A proline on a helix near the N-terminus of phosphinothricin acetyltransferase offers a small nonpolar ring among polar neighbours. This enzyme is the target, and both helices of a 69-residue minibinder reach that ring. All structures and outcomes here are computed, and none has been confirmed by experiment.

Target sequence: MSTIRFEPIEEQYLPEVLSIYNHYVEHTTVSFHTELLSLAQMRAQIINVPAHYKSYVIIEEQDAQDNSVVSNAESTPVIAGYILITPHKNKQAYDVTAEVTIYLKPGQTGKGLGGKSLTFLEQAGVASGFHVLIATVCTENANSIALFERYGYEKCAHFREVGYKFGRRLDIASYQKIIG

Starting binder: QMSFETLWEDLMEFLEMYDRIRRRRRRRGGGDARDAIALRAAFNAIDYTLGRILRFLAREFFGIDDLDD

Modelled complex:
């Protein structure tokens, strides 16, 4: 049994955040980047941003009763992923709308972390005064689509063949939820 | 595409971060869980980046592509 919490991303967490993101760049259509990001590029995307950009690591802590007697290193809390709530577009009329993104570390899927993360992001969005949250996903990502729909997001856009990766054309779809 | 030079630069920075965090943790007596998380993050990044450097070298100079699992 484990617990999770969310902490703002700090410089010291960037190495793992980068590793998680670059996995998705290299192996998936979850990210539309086709080249791996460097540490400097990730720092610019996460740390060197306006104050209303919010980013968090997902920290998972194992219950003490699940620990091996051999090593306390295995009981150390771990980064299970990271999440973002960022402005929708760089024009002031859009300041009421944020985009949400969830990246789980490979091997951490299927544990309910997506739902807990989305609940947290919605609470953070309300606290920050946002009115609309938008998630944009590649249409191949059935698991993300199912998650957003389960949590009350509705499809509001479909862009056909706007992406290209791995030798094929890719669609995106946007899902929205009116909050706050 | 990430070049060998960029991978090497990232590795050097991760090693520096690891060492800085390790020294901070010793000064604090190891009681701050955030230091432990950060140290693990830096270690994981070092391990991952070394793996990528090794796969790059194997591919570029020896034609070996089966190291990726």

The proline is the target's P15. The binder's first helix also meets target Q12, L39 and R43, while its second runs from target Y13 and I79 past E16 to E26. Substitutions are always in the binder, and each mutant is made from and compared with the parent, the best design so far.

Predicted binding under M17→L and R40→E is impaired. In the parent, M17 on the first helix rests against target Q12 and P15, while R40 on the second lies along target T76 and V78 and hydrogen-bonds to the backbone of A73. Glutamate cannot donate that bond, but the mutant has no reliable placement on the target, so neither substitution can be singled out.

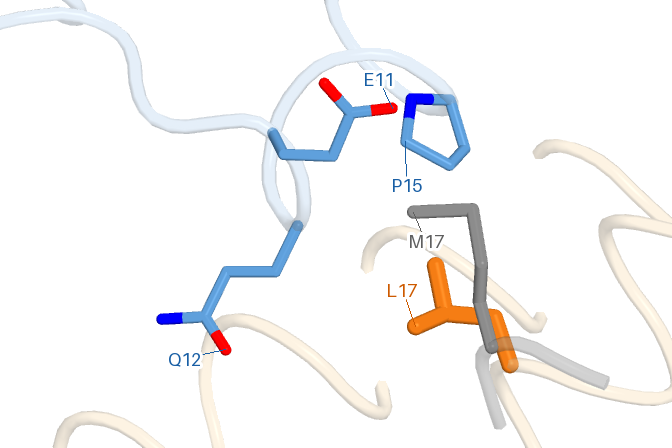
M17→L beside target E11, Q12 and P15, with the old side chain in gray, the new one in orange and target residues in blue. Here and below, any dashes link polar atoms that lie close in one sampled model; the description keeps to bonds found in a majority of the models.

The M2→L, A41→S mutant is predicted to bind better. In the N-terminal loop, L2 keeps contact with target L36 and L37, and binder T6 takes over target S38. On the second helix, alanine simply leans on target E16, whereas serine's hydroxyl bonds to its backbone. Either substitution may account for the gain, which comes despite lost contacts from binder Q1 to target E35 and binder R52 to target L36. This mutant becomes the parent.

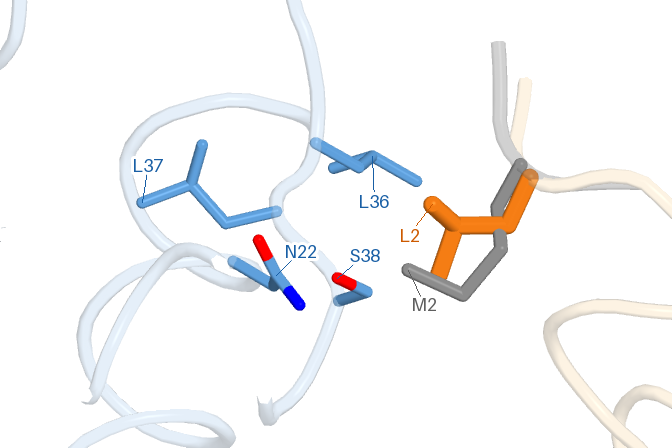
M2→L with target L36, L37 and S38.

Consider F14→W, R34→W, A38→T and S41→H. Predicted affinity falls far below the parent's, and the binder's position becomes uncertain. The parent's F14 covers target P15 and L39, R34 pairs with target E7, and A38 and S41 sit against target Q12 and E16. Added bulk and a lost charge are both plausible causes.

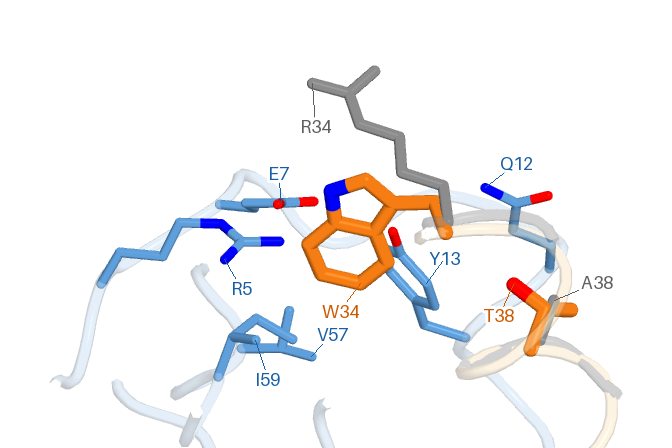
R34→W and A38→T laid onto the parent's pose, near target E7, Q12 and Y13.

The predicted effect of I37→L with S41→G is neutral. On the second helix, I37 nestles among target Y13, I59, P77 and I79; leucine keeps I59 and P77 but trades the others for V78. Glycine gives up serine's hydrogen bond, so that bond is either dispensable or offset by other shifts, such as binder R40 bonding to the backbone of target P77 in place of A73. The parent stays.

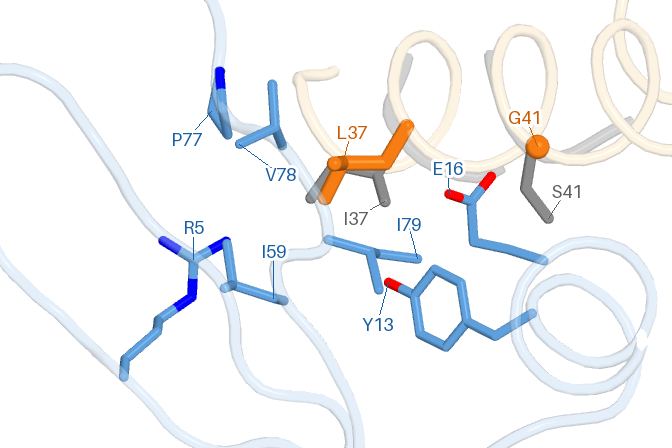
I37→L and S41→G among target Y13, E16, I59, P77, V78 and I79.

Introduce Q1→S, A45→G, G51→Y and D69→Q, and you get an improvement in predicted binding. A45 rests on target P15, which glycine only grazes; position 1 hardly meets the target, and positions 51 and 69 make no lasting contact. Elsewhere, binder F14 gains target L18, and S41 adds a bond to the backbone of target Y13. Removing a methyl group may let the second helix settle closer, though no substitution is tested alone. All four carry forward.

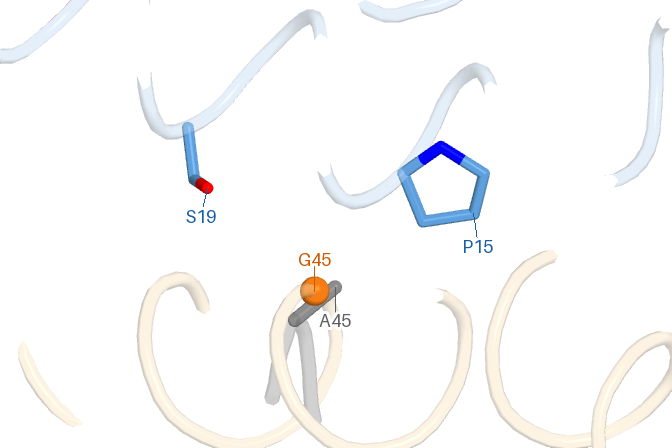
A45→G beside target P15 and S19.

The R52→L mutant is expected to bind far worse. In this parent, R52 on the second helix forms a salt bridge with target E26 and also touches target L36. Leucine is shorter and uncharged, and with it no dependable complex emerges. This lone substitution shows that the arginine matters to the prediction, probably through its reach and charge.

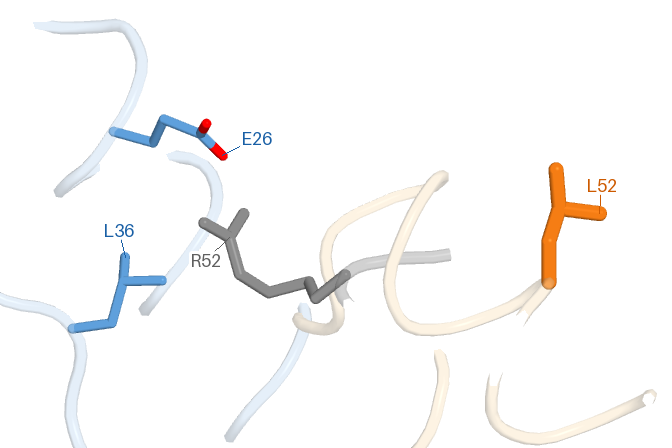
R52→L laid onto the parent's pose, with target E26 and L36.

Under D10→F, F14→W, R24→K and I37→L, predicted binding is severely impaired. The parent's D10 hydrogen-bonds to the backbone of target L39, R24 bonds to target Q12, and F14 and I37 supply nonpolar contact. The mutant cannot be placed with confidence. Since L37 is tolerated in an earlier mutant, suspicion falls on the first helix, where phenylalanine cannot replace aspartate's bond and tryptophan may crowd target P15 and L39.

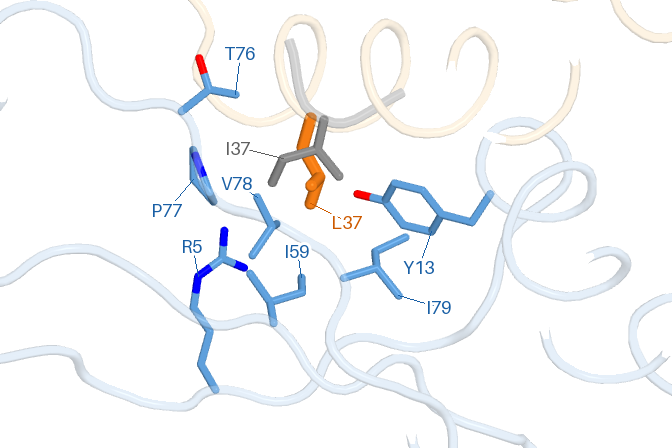
I37→L with target Y13, I59, P77 and I79.

For the I21→S, R34→H, N44→S, R55→N mutant, the modelled interface is far worse, with no trustworthy arrangement to inspect. In the parent, R34 pairs with target E7 and E10, N44 bonds to target E16, and R55 pairs with target E26; I21 has no stable contact. Shorter side chains with less positive charge plausibly serve these glutamates poorly.

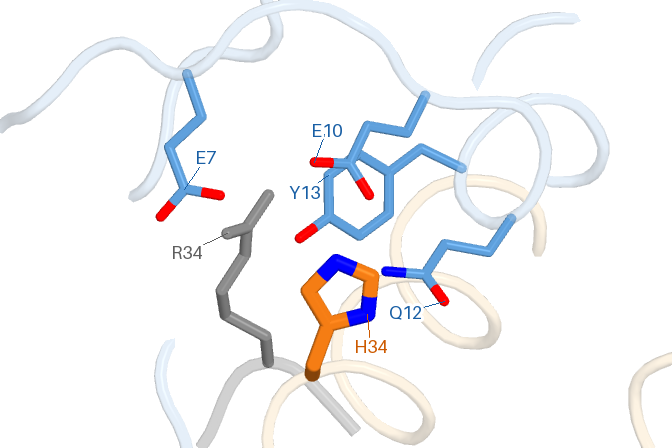
R34→H laid onto the parent's pose, near target E7, E10 and Y13.

Take E13→D, A36→Y, R40→Y and S41→R. Computed affinity is sharply lowered, and the binding mode is unresolved. The parent's E13 forms a salt bridge with target R43, A36 and R40 lie by target T76, and S41 bonds to the backbone of target Y13 and E16. Arginine may not fit where serine sits so close, but the shortened acid or the tyrosines could also be responsible.

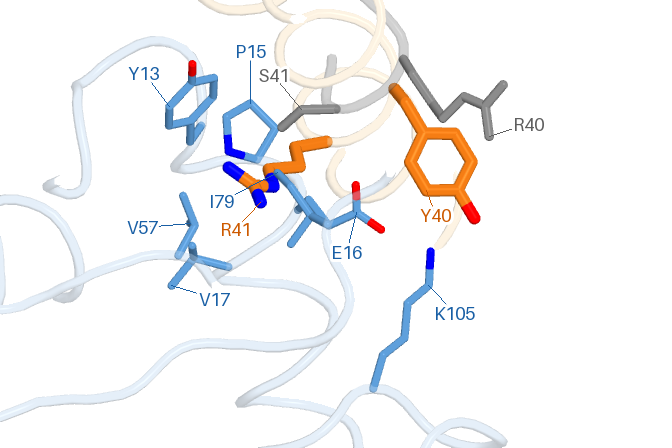
S41→R and R40→Y laid onto the parent's pose, near target Y13, E16, I79 and K105.

The effect of D10→N with A38→T on predicted binding is strongly negative. The parent's D10 holds the backbone of target L39, and A38 lies against target Q12. Asparagine can still accept a hydrogen bond, whereas branched threonine is bulkier than alanine and less suited to a helix. That makes A38→T the likelier cause, although there is no reliable structure to check.

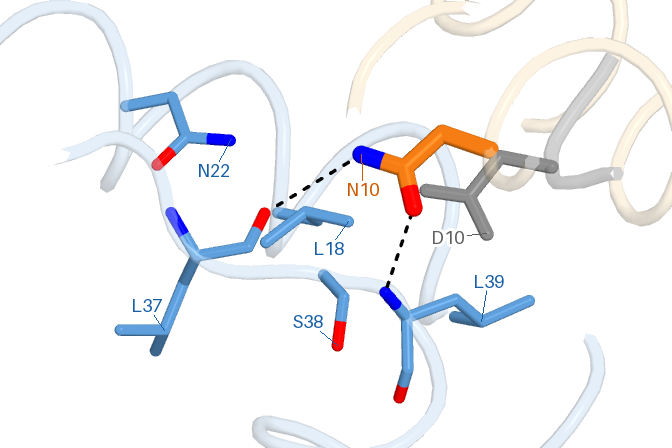
D10→N beside target L37, S38 and L39.

Make I37→V and N44→R, and you get a steep decline in predicted binding, with no settled placement. Valine may underfill the space among target Y13, I59, P77 and I79. Arginine complements the charge of target E16 but is much longer than the asparagine that bonds there. The two effects cannot be separated.

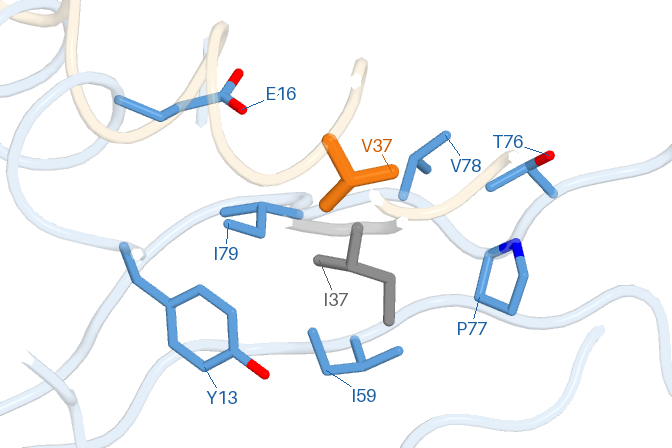
I37→V laid onto the parent's pose, among target Y13, I59, P77 and I79.

The I37→F mutant is predicted to bind far worse, and it finds no convincing position on the target. Phenylalanine is nonpolar like isoleucine, so the likely problem is shape: the hollow around target I59 and P77 appears to accept isoleucine or leucine but not a broad, rigid ring.

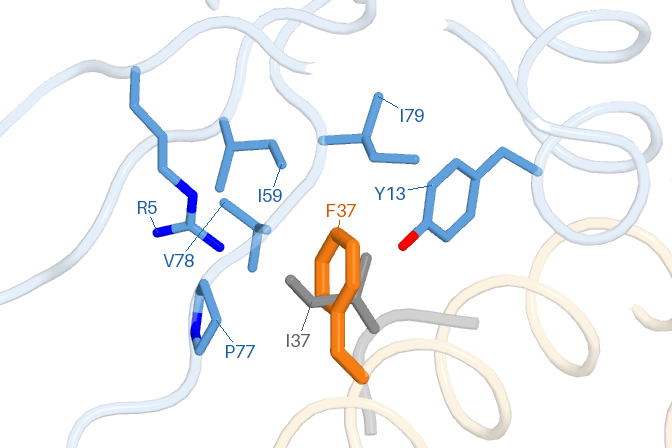
I37→F with target Y13, I59, P77 and I79.

Predicted binding under F14→M is improved. Phenylalanine touches target P15, L18 and L39, while methionine keeps P15 and L39, and binder L2 loses target S38. The contacts alone therefore do not explain the gain; perhaps a flexible chain fits between the proline and leucine more comfortably than a ring. M14 joins the parent.

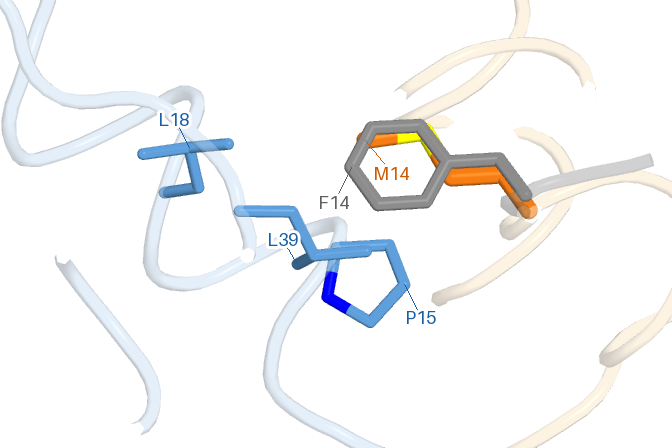
F14→M with target P15, L18 and L39.

The D10→N, M14→I mutant is computed to bind worse. N10 keeps the bond to the backbone of target L39 but loses S38, and I14 retains target P15 without reaching L39. Either loss could matter. Because this complex holds together with N10, A38→T looks more responsible for the earlier large drop.

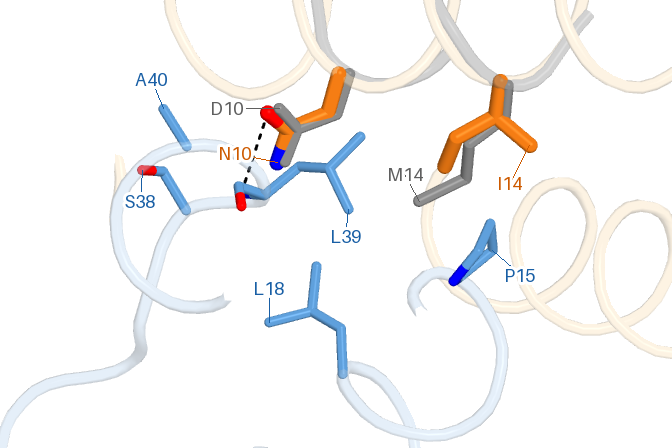
D10→N and M14→I near target P15, S38 and L39.

Consider D19→N and F61→Y. Predicted affinity is neither raised nor lowered appreciably. Position 19 on the first helix and position 61 on the second have no persistent target contact before or after, which fits the result. The parent is retained.

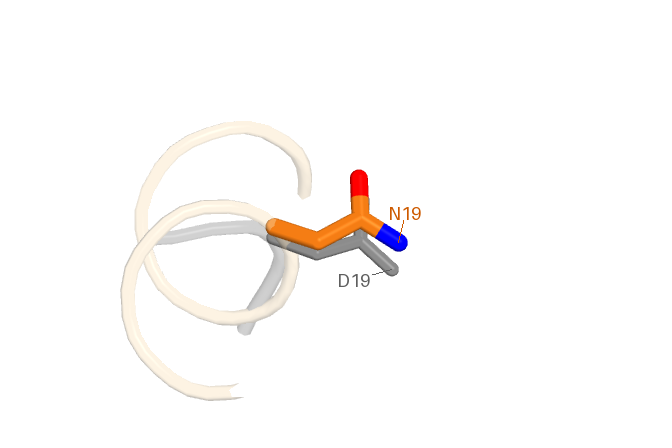
D19→N, with no target residue close enough to draw.

The predicted effect of L2→Y, E13→K, A38→K and S41→T is strongly negative, leaving no credible pose. In the parent, L2 lies on target L36 and L37, and E13 sits near target E11 while pairing with R43. Lysine at 13 would suit E11 but repel R43. Larger residues at 38 and 41 may also crowd the target helix from Q12 to E16.

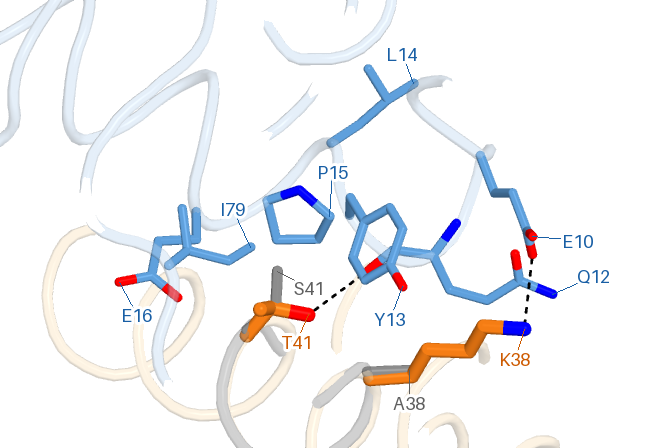
S41→T and A38→K beside target Q12, Y13, P15 and E16.

Introduce G45→V and R52→M, and you get a large decline in predicted binding. Valine presses on target P15, which glycine only brushes, while methionine loses the salt bridge to target E26. Binder S41 exchanges its bonds to the target backbone for one to the E16 side chain, and I37 loses target Y13. Valine may be wedging the helix away, but the R52→L result suggests that losing arginine could suffice.

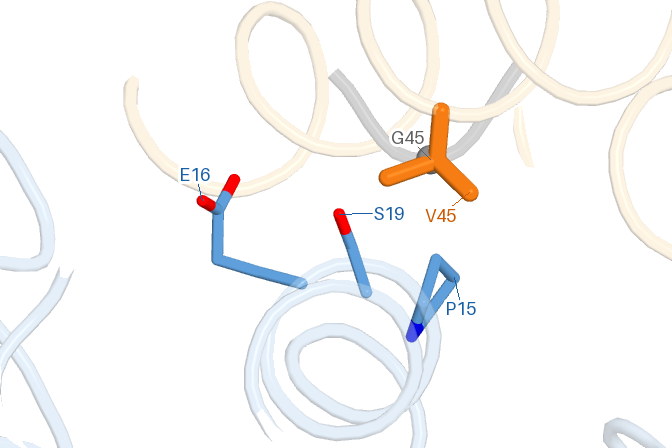
G45→V with target P15, E16 and S19.

The best design overall is the F14→M mutant, which also carries Q1→S, M2→L, A41→S, A45→G, G51→Y and D69→Q. Its interface is modelled with confidence, and it is predicted to bind far better than the starting design.

Final binder: SLSFETLWEDLMEMLEMYDRIRRRRRRRGGGDARDAIALRSAFNGIDYTLYRILRFLAREFFGIDDLDQ

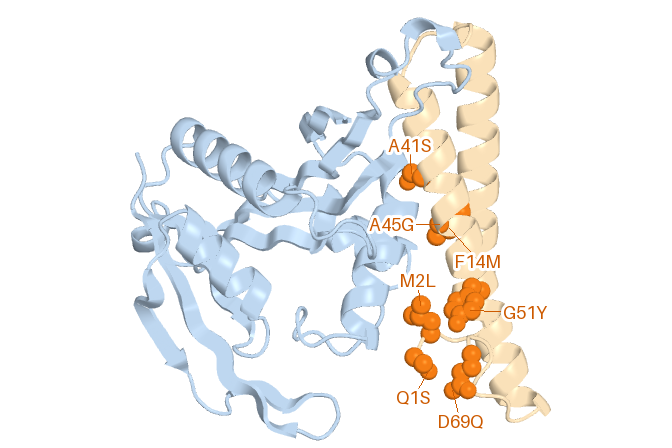
The final complex, with the target in pale blue, the binder in pale orange and side chains that differ from the start as orange spheres.

The predictions favor a binder with modestly sized nonpolar side chains at the centre: methionine at 14 against target P15 and L39, M17 beside it, and isoleucine or perhaps leucine at 37 against target I59 and P77. Where the second helix passes target Q12 through E16, they favor small residues such as A38, S41 and G45, although that evidence comes from combined substitutions. Binder L2 on target L36 and L37, and the unvaried Y48 on target S19 and N22, extend the contact.

Around this centre, the favored design pairs binder D10 with the backbone of target L39, E13 with target R43, R24 with target Q12, and N44 with target E16. Its arginines meet the target's glutamates, R34 at E7 and R52 and R55 at E26. The predictions argue most directly against phenylalanine at 37 and a nonpolar replacement for R52, and more tentatively against bulk at 38, 41 and 45.